# Editing a nanobody against an Actinomadura YbaK-domain protein

The target is a YbaK/aminoacyl-tRNA synthetase-associated domain-containing protein from Actinomadura.

Target sequence: MKDALTIHRALLERETLHEIVRLPAAIAHADELPRSLGLPAGRCLVTRVYACNDVHRGSRFLVGVIVPAGVRPPAERVRLAVGARLIRPARPDLVNTVTEYAAGLVCPLLLPESMPLLIDEETVGELPVDDVVYTATGEASTALGIRALDLFALSGAKPVDLRNGRMTGDHDPGAGPGPREIGQIAKPRAREQAAGKAAGQAAGSATSGRARLTLPR

Starting nanobody, numbered sequentially along the chain: QVQLVESGGGSVQPGGSLRLSCVVSGYTFSALDKGWFRQVPGKGLEWVSGIDGDDDSTYYADSVKGRFTISQDNAKNTVYLQMNSLKPEDTAMYYCAADLWGFISGYPYEYWGKGTQVTVSS

Structure prediction before any mutation:
């Protein structure tokens, strides 16, 4: 399983300024980081993981979505952004197996090259260029502190309009101003009969132009 | 390694019944969704039924709904397909499959058995 030491070594090789922060109490999910660190939710980033089924190839893949802590992107927007026929929150065992991070504690660095990684455009626009953001390390007792620009560049995340903050309409009489409480990942309602045979997963490619920090070969 | 072993196939007359079993090993049984697929010679795979590993929710193709029942026994690591009111059209190779991805009627599944033959004829 990937942990703070794995991330630390990778960032040292890239000569990237960062810190591994010991948390005052163990967390079960990265949504707990704002409370644990005494920081605004916008300074704490969560990588949510979805399982997808590709319409055109019948293949399955995980997708990561970087959002502020407490924010949940609409699954339909994520589905459309990656062109999937079906989407659901990924089951913990699948996340553990594919990402090698503990589910709920996924770091957006060192993800498989075949795994698309998205970031909400509004979140990108709000990232402080000189400021440190915090995210999970795969372990309950630590967090990664890194400059927001370095995280975005090294992750190779693709900006997408997810509108994950649009819980409030024009007439919302008192909607929550930001991230929701730490929620359980629920099964999606997408249950469909499929008849296709599938060939090939859309594997990560070196030609994608991403600056993603990936596992060594 | 995940292994699936089907049994219970055979020959029956139309209107008869069979119960297929599939023993799953090499992974936590309740973490897997299980499904049954079938293949008629000269045709592609057809999804027949699926069961959610966590909450036991069951799903059926329209062609078998009301006649087939999927169930699972976590203590025995076994998924079953009870097939009643069998028709000649149900003649096929039946495959047990298991998956982590949670798309119960979705194809492909990750792990497959070798299949068991069901033949419905006079």
């Amino acid at each position: 399983m990937k942990d703070a030491l794995t991330i630390h070594r990778a960032l040292l090789e890239r000569e990237t300024l960062h810190e591994i922060v010991r948390l005052p109490a163990a967390i079960a999910h990265a949504d707990e980081l704002p409370r644990s660190l005494g920081l605004p939710a916008g300074r704490c980033l969560v990588t949510r993981v979805y399982a997808c089924n590709d319409v055109h190839r019948g293949s399955r893949f995980l997708v990561g979505v970087i959002v502020p802590a407490g924010v949940r992107p609409p699954a339909e927007r994520v589905r459309l952004a990656v062109g999937a026929r079906l989407i659901r929150p990924a089951r913990p065992d699948l996340v553990n197996t594919v990402t090698e991070y503990a589910a709920g504690l996924v770091c957006p660095l060192l993800l498989p090259e075949s795994m698309p990684l998205l970031i909400d455009e509004e979140t990108v626009g709000e990232l402080p260029v000189d400021d440190v953001v915090y995210t999970a390390t795969g372990e309950a007792s630590t967090a990664l502190g890194i400059r927001a620009l370095d995280l975005f560049a090294l992750s190779g995340a693709k900006p997408v309009d997810l509108r994950n903050g649009r819980m409030t309409g024009d007439h919302d009489p008192g909607a929550g101003p930001g991230p929701r409480e730490i929620g359980q990942i629920a099964k999606p309602r997408a249950r469909e009969q499929a008849a296709g045979k599938a060939a090939g997963q859309a594997a990560g490619s070196a030609t994608s132009g991403r600056a993603r920090l990936t596992l060594p070969r | 390694q995940v292994q699936l072993v089907e049994s219970g196939g055979g020959s029956v007359q139309p209107g008869g019944s069979l119960r297929l079993s599939c023993v799953v090993s090499g992974y936590t049984f309740s973490a897997l969704d299980k499904g049954w697929f079938r293949q008629v010679p000269g045709k592609g795979l057809e999804w027949v039924s699926g069961i959610d590993g966590d909450d036991d929710s069951t799903y059926y193709a329209d062609s078998v709904k009301g006649r087939f029942t999927i169930s699972q026994d976590n203590a025995k690591n076994t998924v079953y397909l009870q097939m009643n009111s069998l028709k000649p059209e149900d003649t096929a190779m039946y495959y047990c499959a298991a998956d982590l991805w949670g798309f119960i009627s979705g194809y492909p599944y990750e792990y497959w058995g070798k299949g068991t033959q069901v033949t419905v004829s006079s």

Every structure and every effect on binding described here is a computed prediction, not a measurement.

## CDR3 and the target's strands

Would G102→R/I104→V give us a better predicted binder than the starting design? In the binder's CDR3 loop, G102 makes a backbone hydrogen bond to target R88, while I104 has no steady partner.

Result: No, a far worse binder is predicted. The mutant cannot be placed on the target with confidence. Arginine may crowd a spot that suits glycine, but the two edits cannot be judged separately.

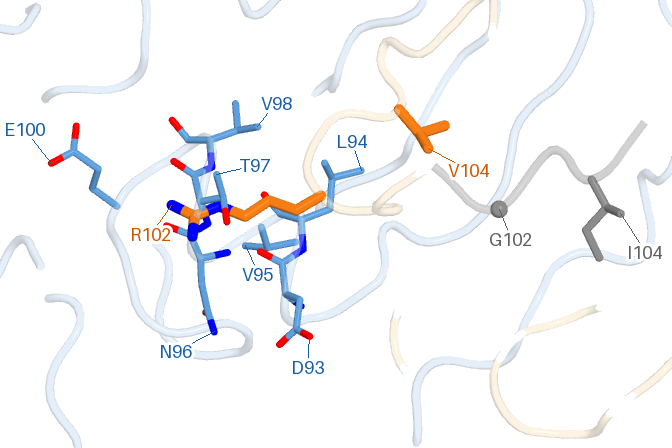
G102→R/I104→V is laid onto the earlier pose near target D93, L94 and T97, with old side chains gray, new ones orange and target residues blue. These views use one predicted model apiece and draw its polar contacts as dashes; the description keeps to bonds found in a majority of the models.

Is W101→Y/G106→R predicted to bind better or worse than the incumbent, our best design so far? Binder W101 packs against target A51, R60, F61, L62 and L94, and G106 grazes target N53.

Result: Worse, by prediction, with no reliable pose. Tyrosine may cover too little of that patch, or arginine may be repelled by the target's own arginines.

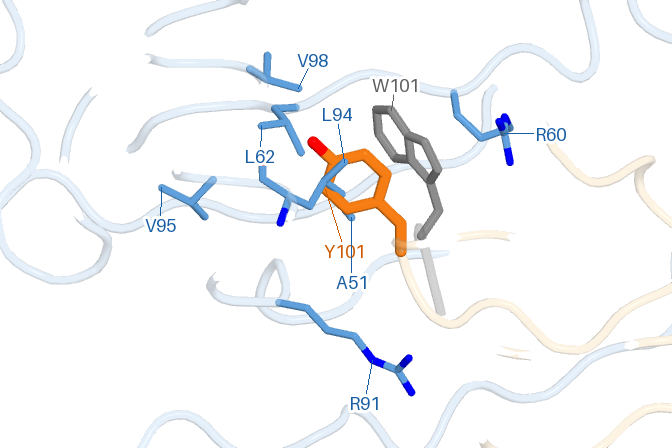
The W101→Y edit is overlaid on the earlier pose beside target A51, R60, L62 and L94.

Is F103→M expected to hold onto the target as well as before? Binder F103 lies against target A51, C52, N53, L86, I87 and R88.

Result: No, it is expected to hold on less well, and its placement is uncertain. Methionine is also hydrophobic, so these strands may prefer a flat, rigid ring.

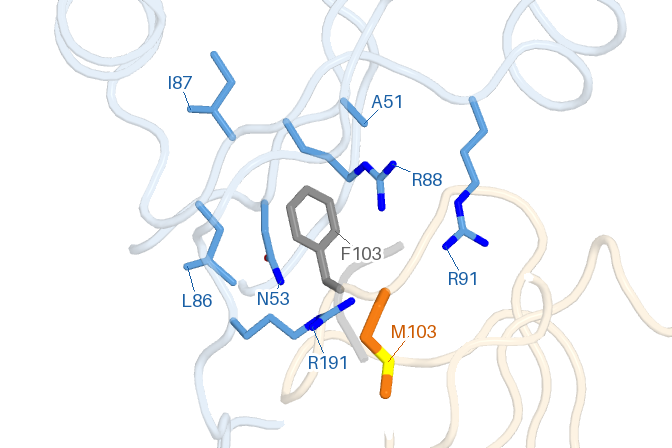
F103→M is shown on the earlier pose among target A51, N53, L86, I87 and R88.

Would W101→Y alone be preferred over the incumbent? It replaces the ring lying on the target patch around L62 and L94.

Result: No, the incumbent is predicted to bind better. With no dependable pose, we can only infer that a smaller, more polar ring fills the space poorly. This edit is harmful even without G106→R.

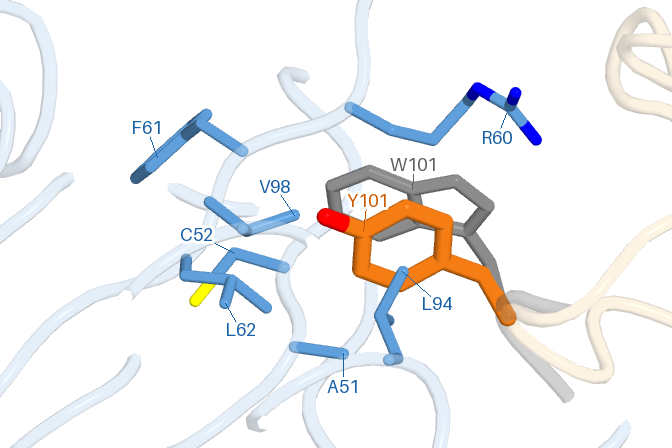
W101→Y is laid onto the earlier pose near target A51, R60, F61, L62 and L94.

Would G106→E/P108→S give us a better predicted binder? Binder G106 only brushes target N53, while P108 has a backbone hydrogen bond to target R60.

Result: Yes, a better binder is predicted, in a different pose, and both edits carry forward. E106 forms a salt bridge with target R85 and rests against target L86. S108 lightly touches target N53, R60 and L215. The new charge pair is a plausible cause, though neither edit is tested alone.

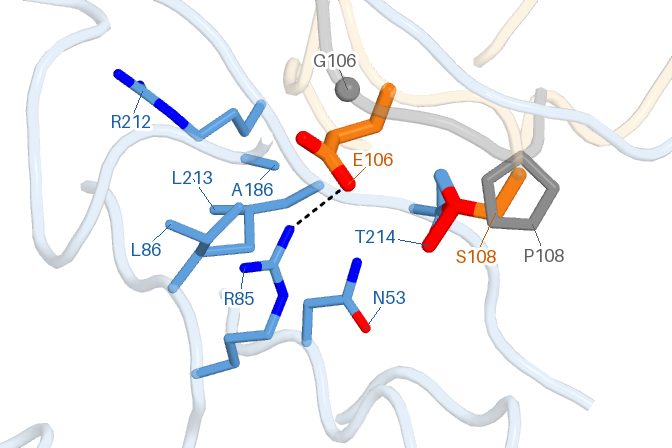
G106→E/P108→S appears near target N53, R85 and L86, with the old binder laid onto the new pose.

Is F103→R expected to bind better or worse than this new incumbent? The binder's phenyl ring now covers target A51, C52, N53, I87 and R88.

Result: Far worse in the prediction, with no convincing pose. Arginine probably sacrifices ring packing while bringing positive charge close to target R88.

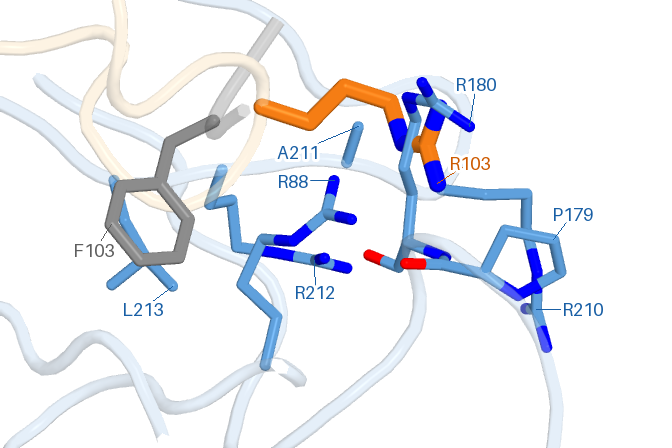
F103→R is overlaid on the earlier pose near target R88, R210 and R212.

## CDR3 and the target's C-terminal region

Does Y109→H, as modelled, hold on as well as the incumbent? Binder Y109 makes only glancing contact with target L215.

Result: No, its predicted hold is weaker and its pose is unresolved. So faint a contact does not explain the loss.

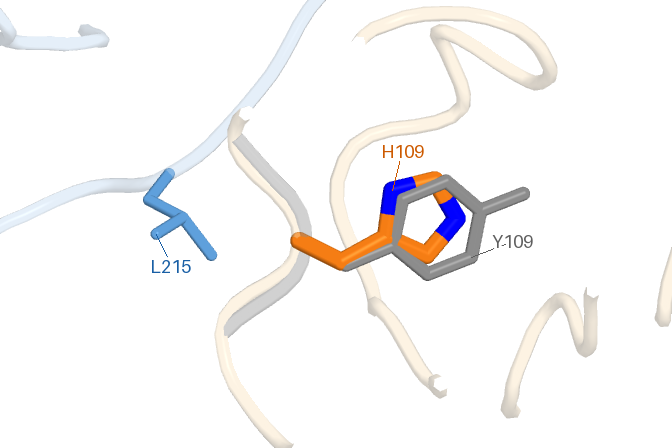
Y109→H is shown on the earlier pose beside target L215.

Would I104→L/Y109→P be preferred for engaging the target? Binder I104 has no lasting contact, and Y109 just reaches target L215.

Result: No, the incumbent is expected to bind far better. The mutant has no trustworthy pose. Proline restricts the backbone and is the more drastic change, but this pair cannot assign the blame.

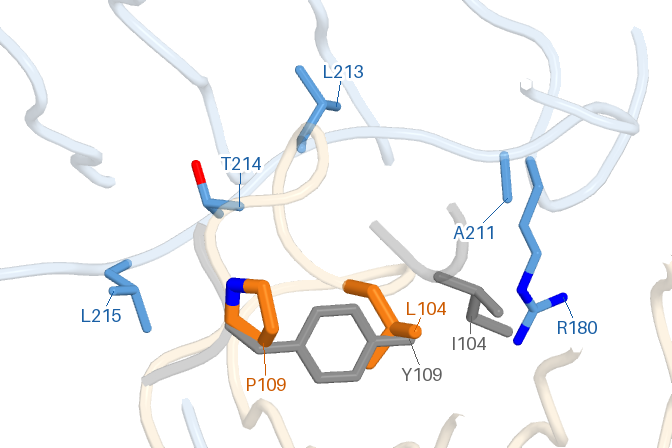
I104→L/Y109→P is laid onto the earlier pose near target L213, T214 and L215.

Would I104→Q/S108→D be expected to give us a better binder? Binder I104 lacks a steady partner, while S108 skims target N53, R60 and L215.

Result: No, a far worse one is predicted, with no clear placement. Either edit might disturb the loop. Adding an acid near a target arginine is evidently no guarantee of a gain.

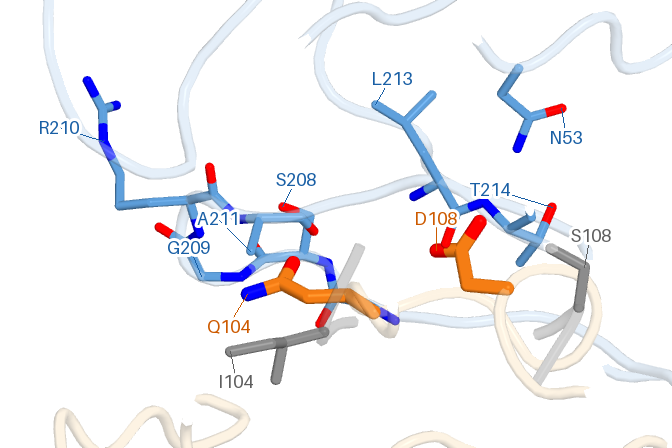
I104→Q/S108→D is overlaid on the earlier pose near target N53, R210 and L213.

Is Y109→P alone predicted to bind better or worse? It removes the tyrosine that brushes target L215.

Result: Far worse, as computed, again without a reliable pose. Proline alone therefore suffices for a large loss. Since histidine also hurts, tyrosine may support the shape of CDR3.

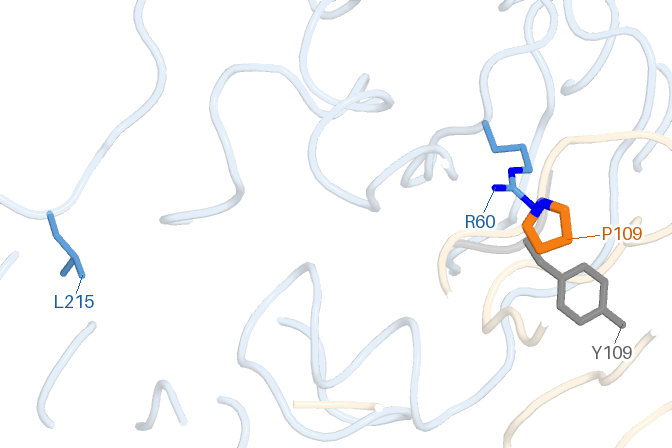
Y109→P is shown with target R60 and L215.

Is W101→A expected to hold on as well as before? Binder W101 still sits against target A51, R60, F61, L62 and L94.

Result: No, it is predicted to hold on far less well, and cannot be confidently positioned. Alanine removes the ring that tyrosine partly preserves, suggesting that broad packing matters here.

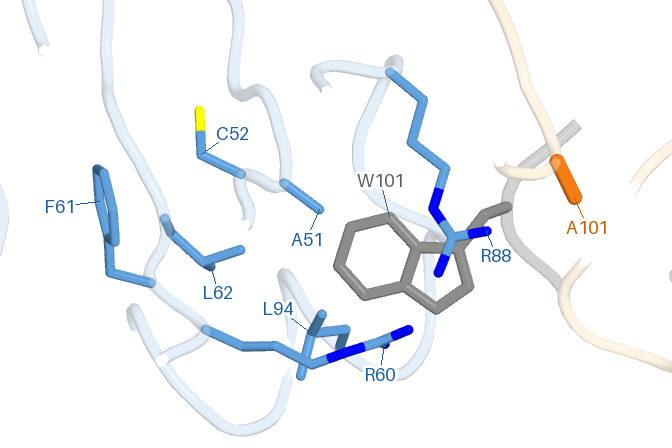
W101→A is shown among target A51, R60, F61, L62 and L94.

Would S105→T be preferred over the incumbent? Binder S105 has a marginal contact with target R212.

Result: Yes, it is predicted to bind better and is kept. The pose shifts and T105 packs against target P188 and R189, while binder G102 loses its hydrogen bond to target R88. Threonine's extra methyl group may add packing or steady the loop.

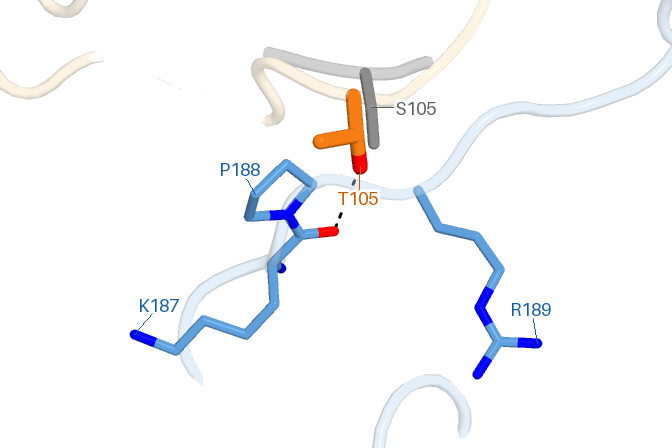
S105→T appears beside target K187, P188 and R189, with the old binder laid onto the new pose.

## CDR2 and CDR3 around target R91 and L94

Would G53→A give us a better predicted binder? Binder G53, in CDR2, has no consistent contact with the target.

Result: Yes, a better binder is predicted, and the edit stays. A53 only grazes target R91, but the pose shifts. Binder D54 gains a salt bridge with target R88, and binder L100 a backbone hydrogen bond to target R91. The benefit is probably indirect, perhaps through a less flexible CDR2.

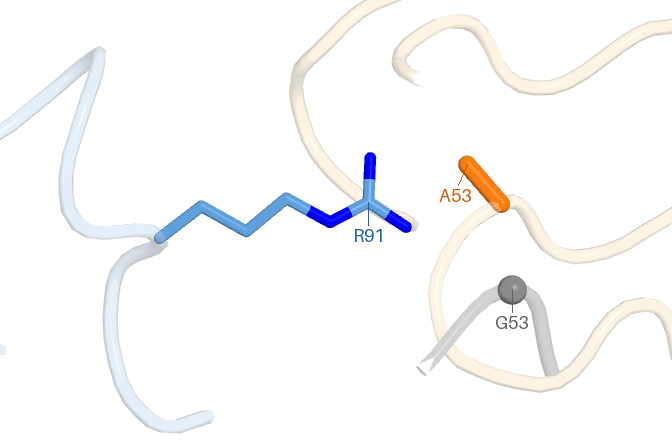
G53→A is shown beside target R91.

Is L100→P expected to bind better or worse than the incumbent? Binder L100, in CDR3, makes that backbone hydrogen bond to target R91.

Result: Far better, by prediction, so it carries forward. The pose is different, with P100 packing against target L94 in place of the old bond. Proline may hold the loop in a shape that presents neighbouring W101 well.

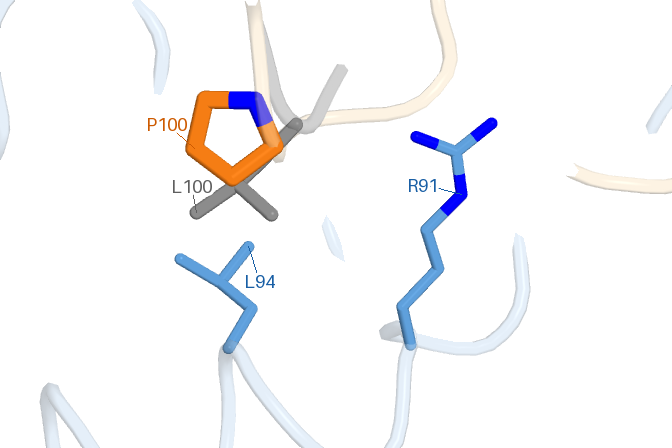
L100→P appears near target R91 and L94, with the old binder laid onto the new pose.

Is W101→E predicted to hold on as well as this incumbent? Binder W101 retains its contacts with target A51, R60, F61, L62 and L94.

Result: No, its modelled hold is far weaker, with no dependable pose. Glutamate could in principle pair with target R60, but all three replacements suggest that this patch needs a large, mostly nonpolar ring.

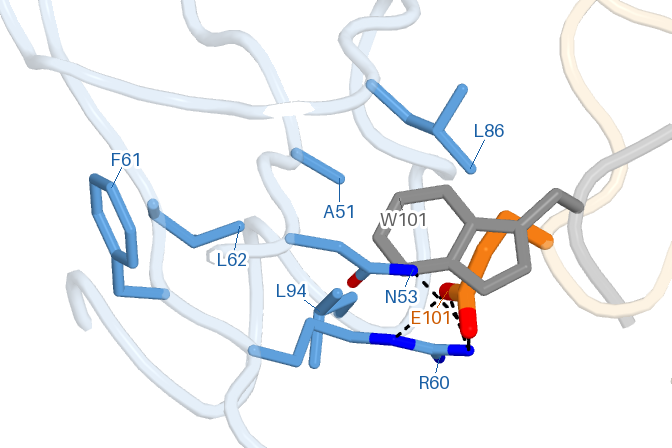
W101→E is shown among target A51, R60, F61, L62 and L94.

Would D54→S be preferred for engaging the target? Binder D54 now forms salt bridges with target R88 and R91.

Result: No, the incumbent is expected to bind better. The pose shifts and S54 scarcely reaches target R91. Losing the negative charge between these arginines is the likely cost.

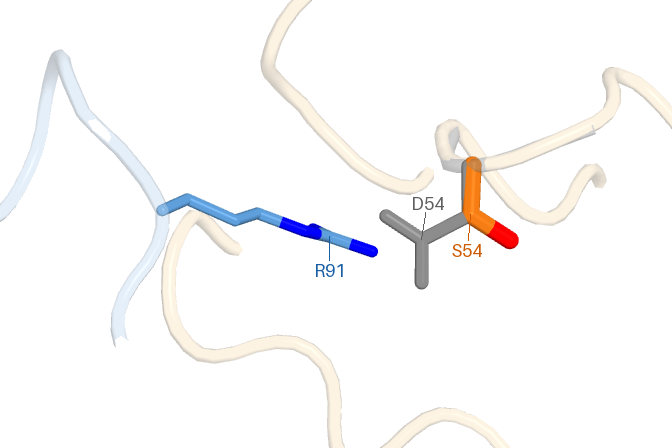
D54→S appears beside target R91, with the old binder laid onto the new pose.

## The whole interface

The best design carries G53→A/L100→P/S105→T/G106→E/P108→S. It is predicted to bind far better than the start, with a confidently modelled interface.

Final sequence: QVQLVESGGGSVQPGGSLRLSCVVSGYTFSALDKGWFRQVPGKGLEWVSGIDADDDSTYYADSVKGRFTISQDNAKNTVYLQMNSLKPEDTAMYYCAADPWGFITEYSYEYWGKGTQVTVSS

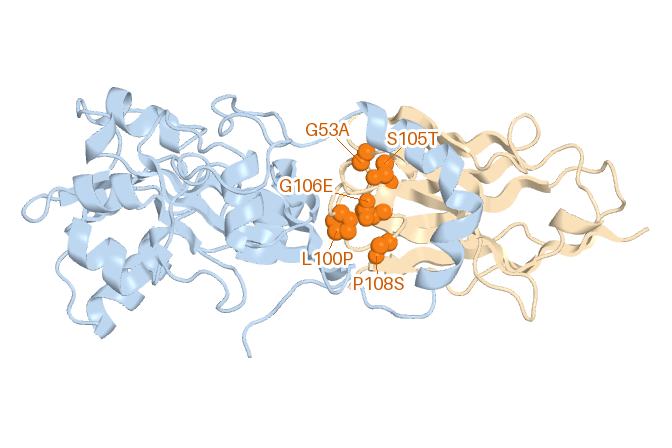
The final complex shows the target in pale blue and the binder in pale orange, with side chains that differ from the start as orange spheres.

What does this target want? The predictions favor an aromatic core in CDR3: tryptophan at binder position 101 against the target patch around L62 and L94, and phenylalanine at 103 across the target's strands. Between them, binder G102 again hydrogen-bonds to target R88 in the final model.

Around that core, they favor acids facing particular arginines. Binder D33, D52 and D54 pair with target R91, and D54 also with target R88. Binder D99 and E110 pair with target R60, and binder E106 with target R85. Of these, only D54 is tested by a single edit.

They also favor side chains that may shape the binder's loops: alanine at 53, proline at 100, threonine at 105 and tyrosine at 109. They argue against shrinking or charging the aromatic core, removing the acid at 54, or putting histidine or proline at 109, however little that position seems to touch.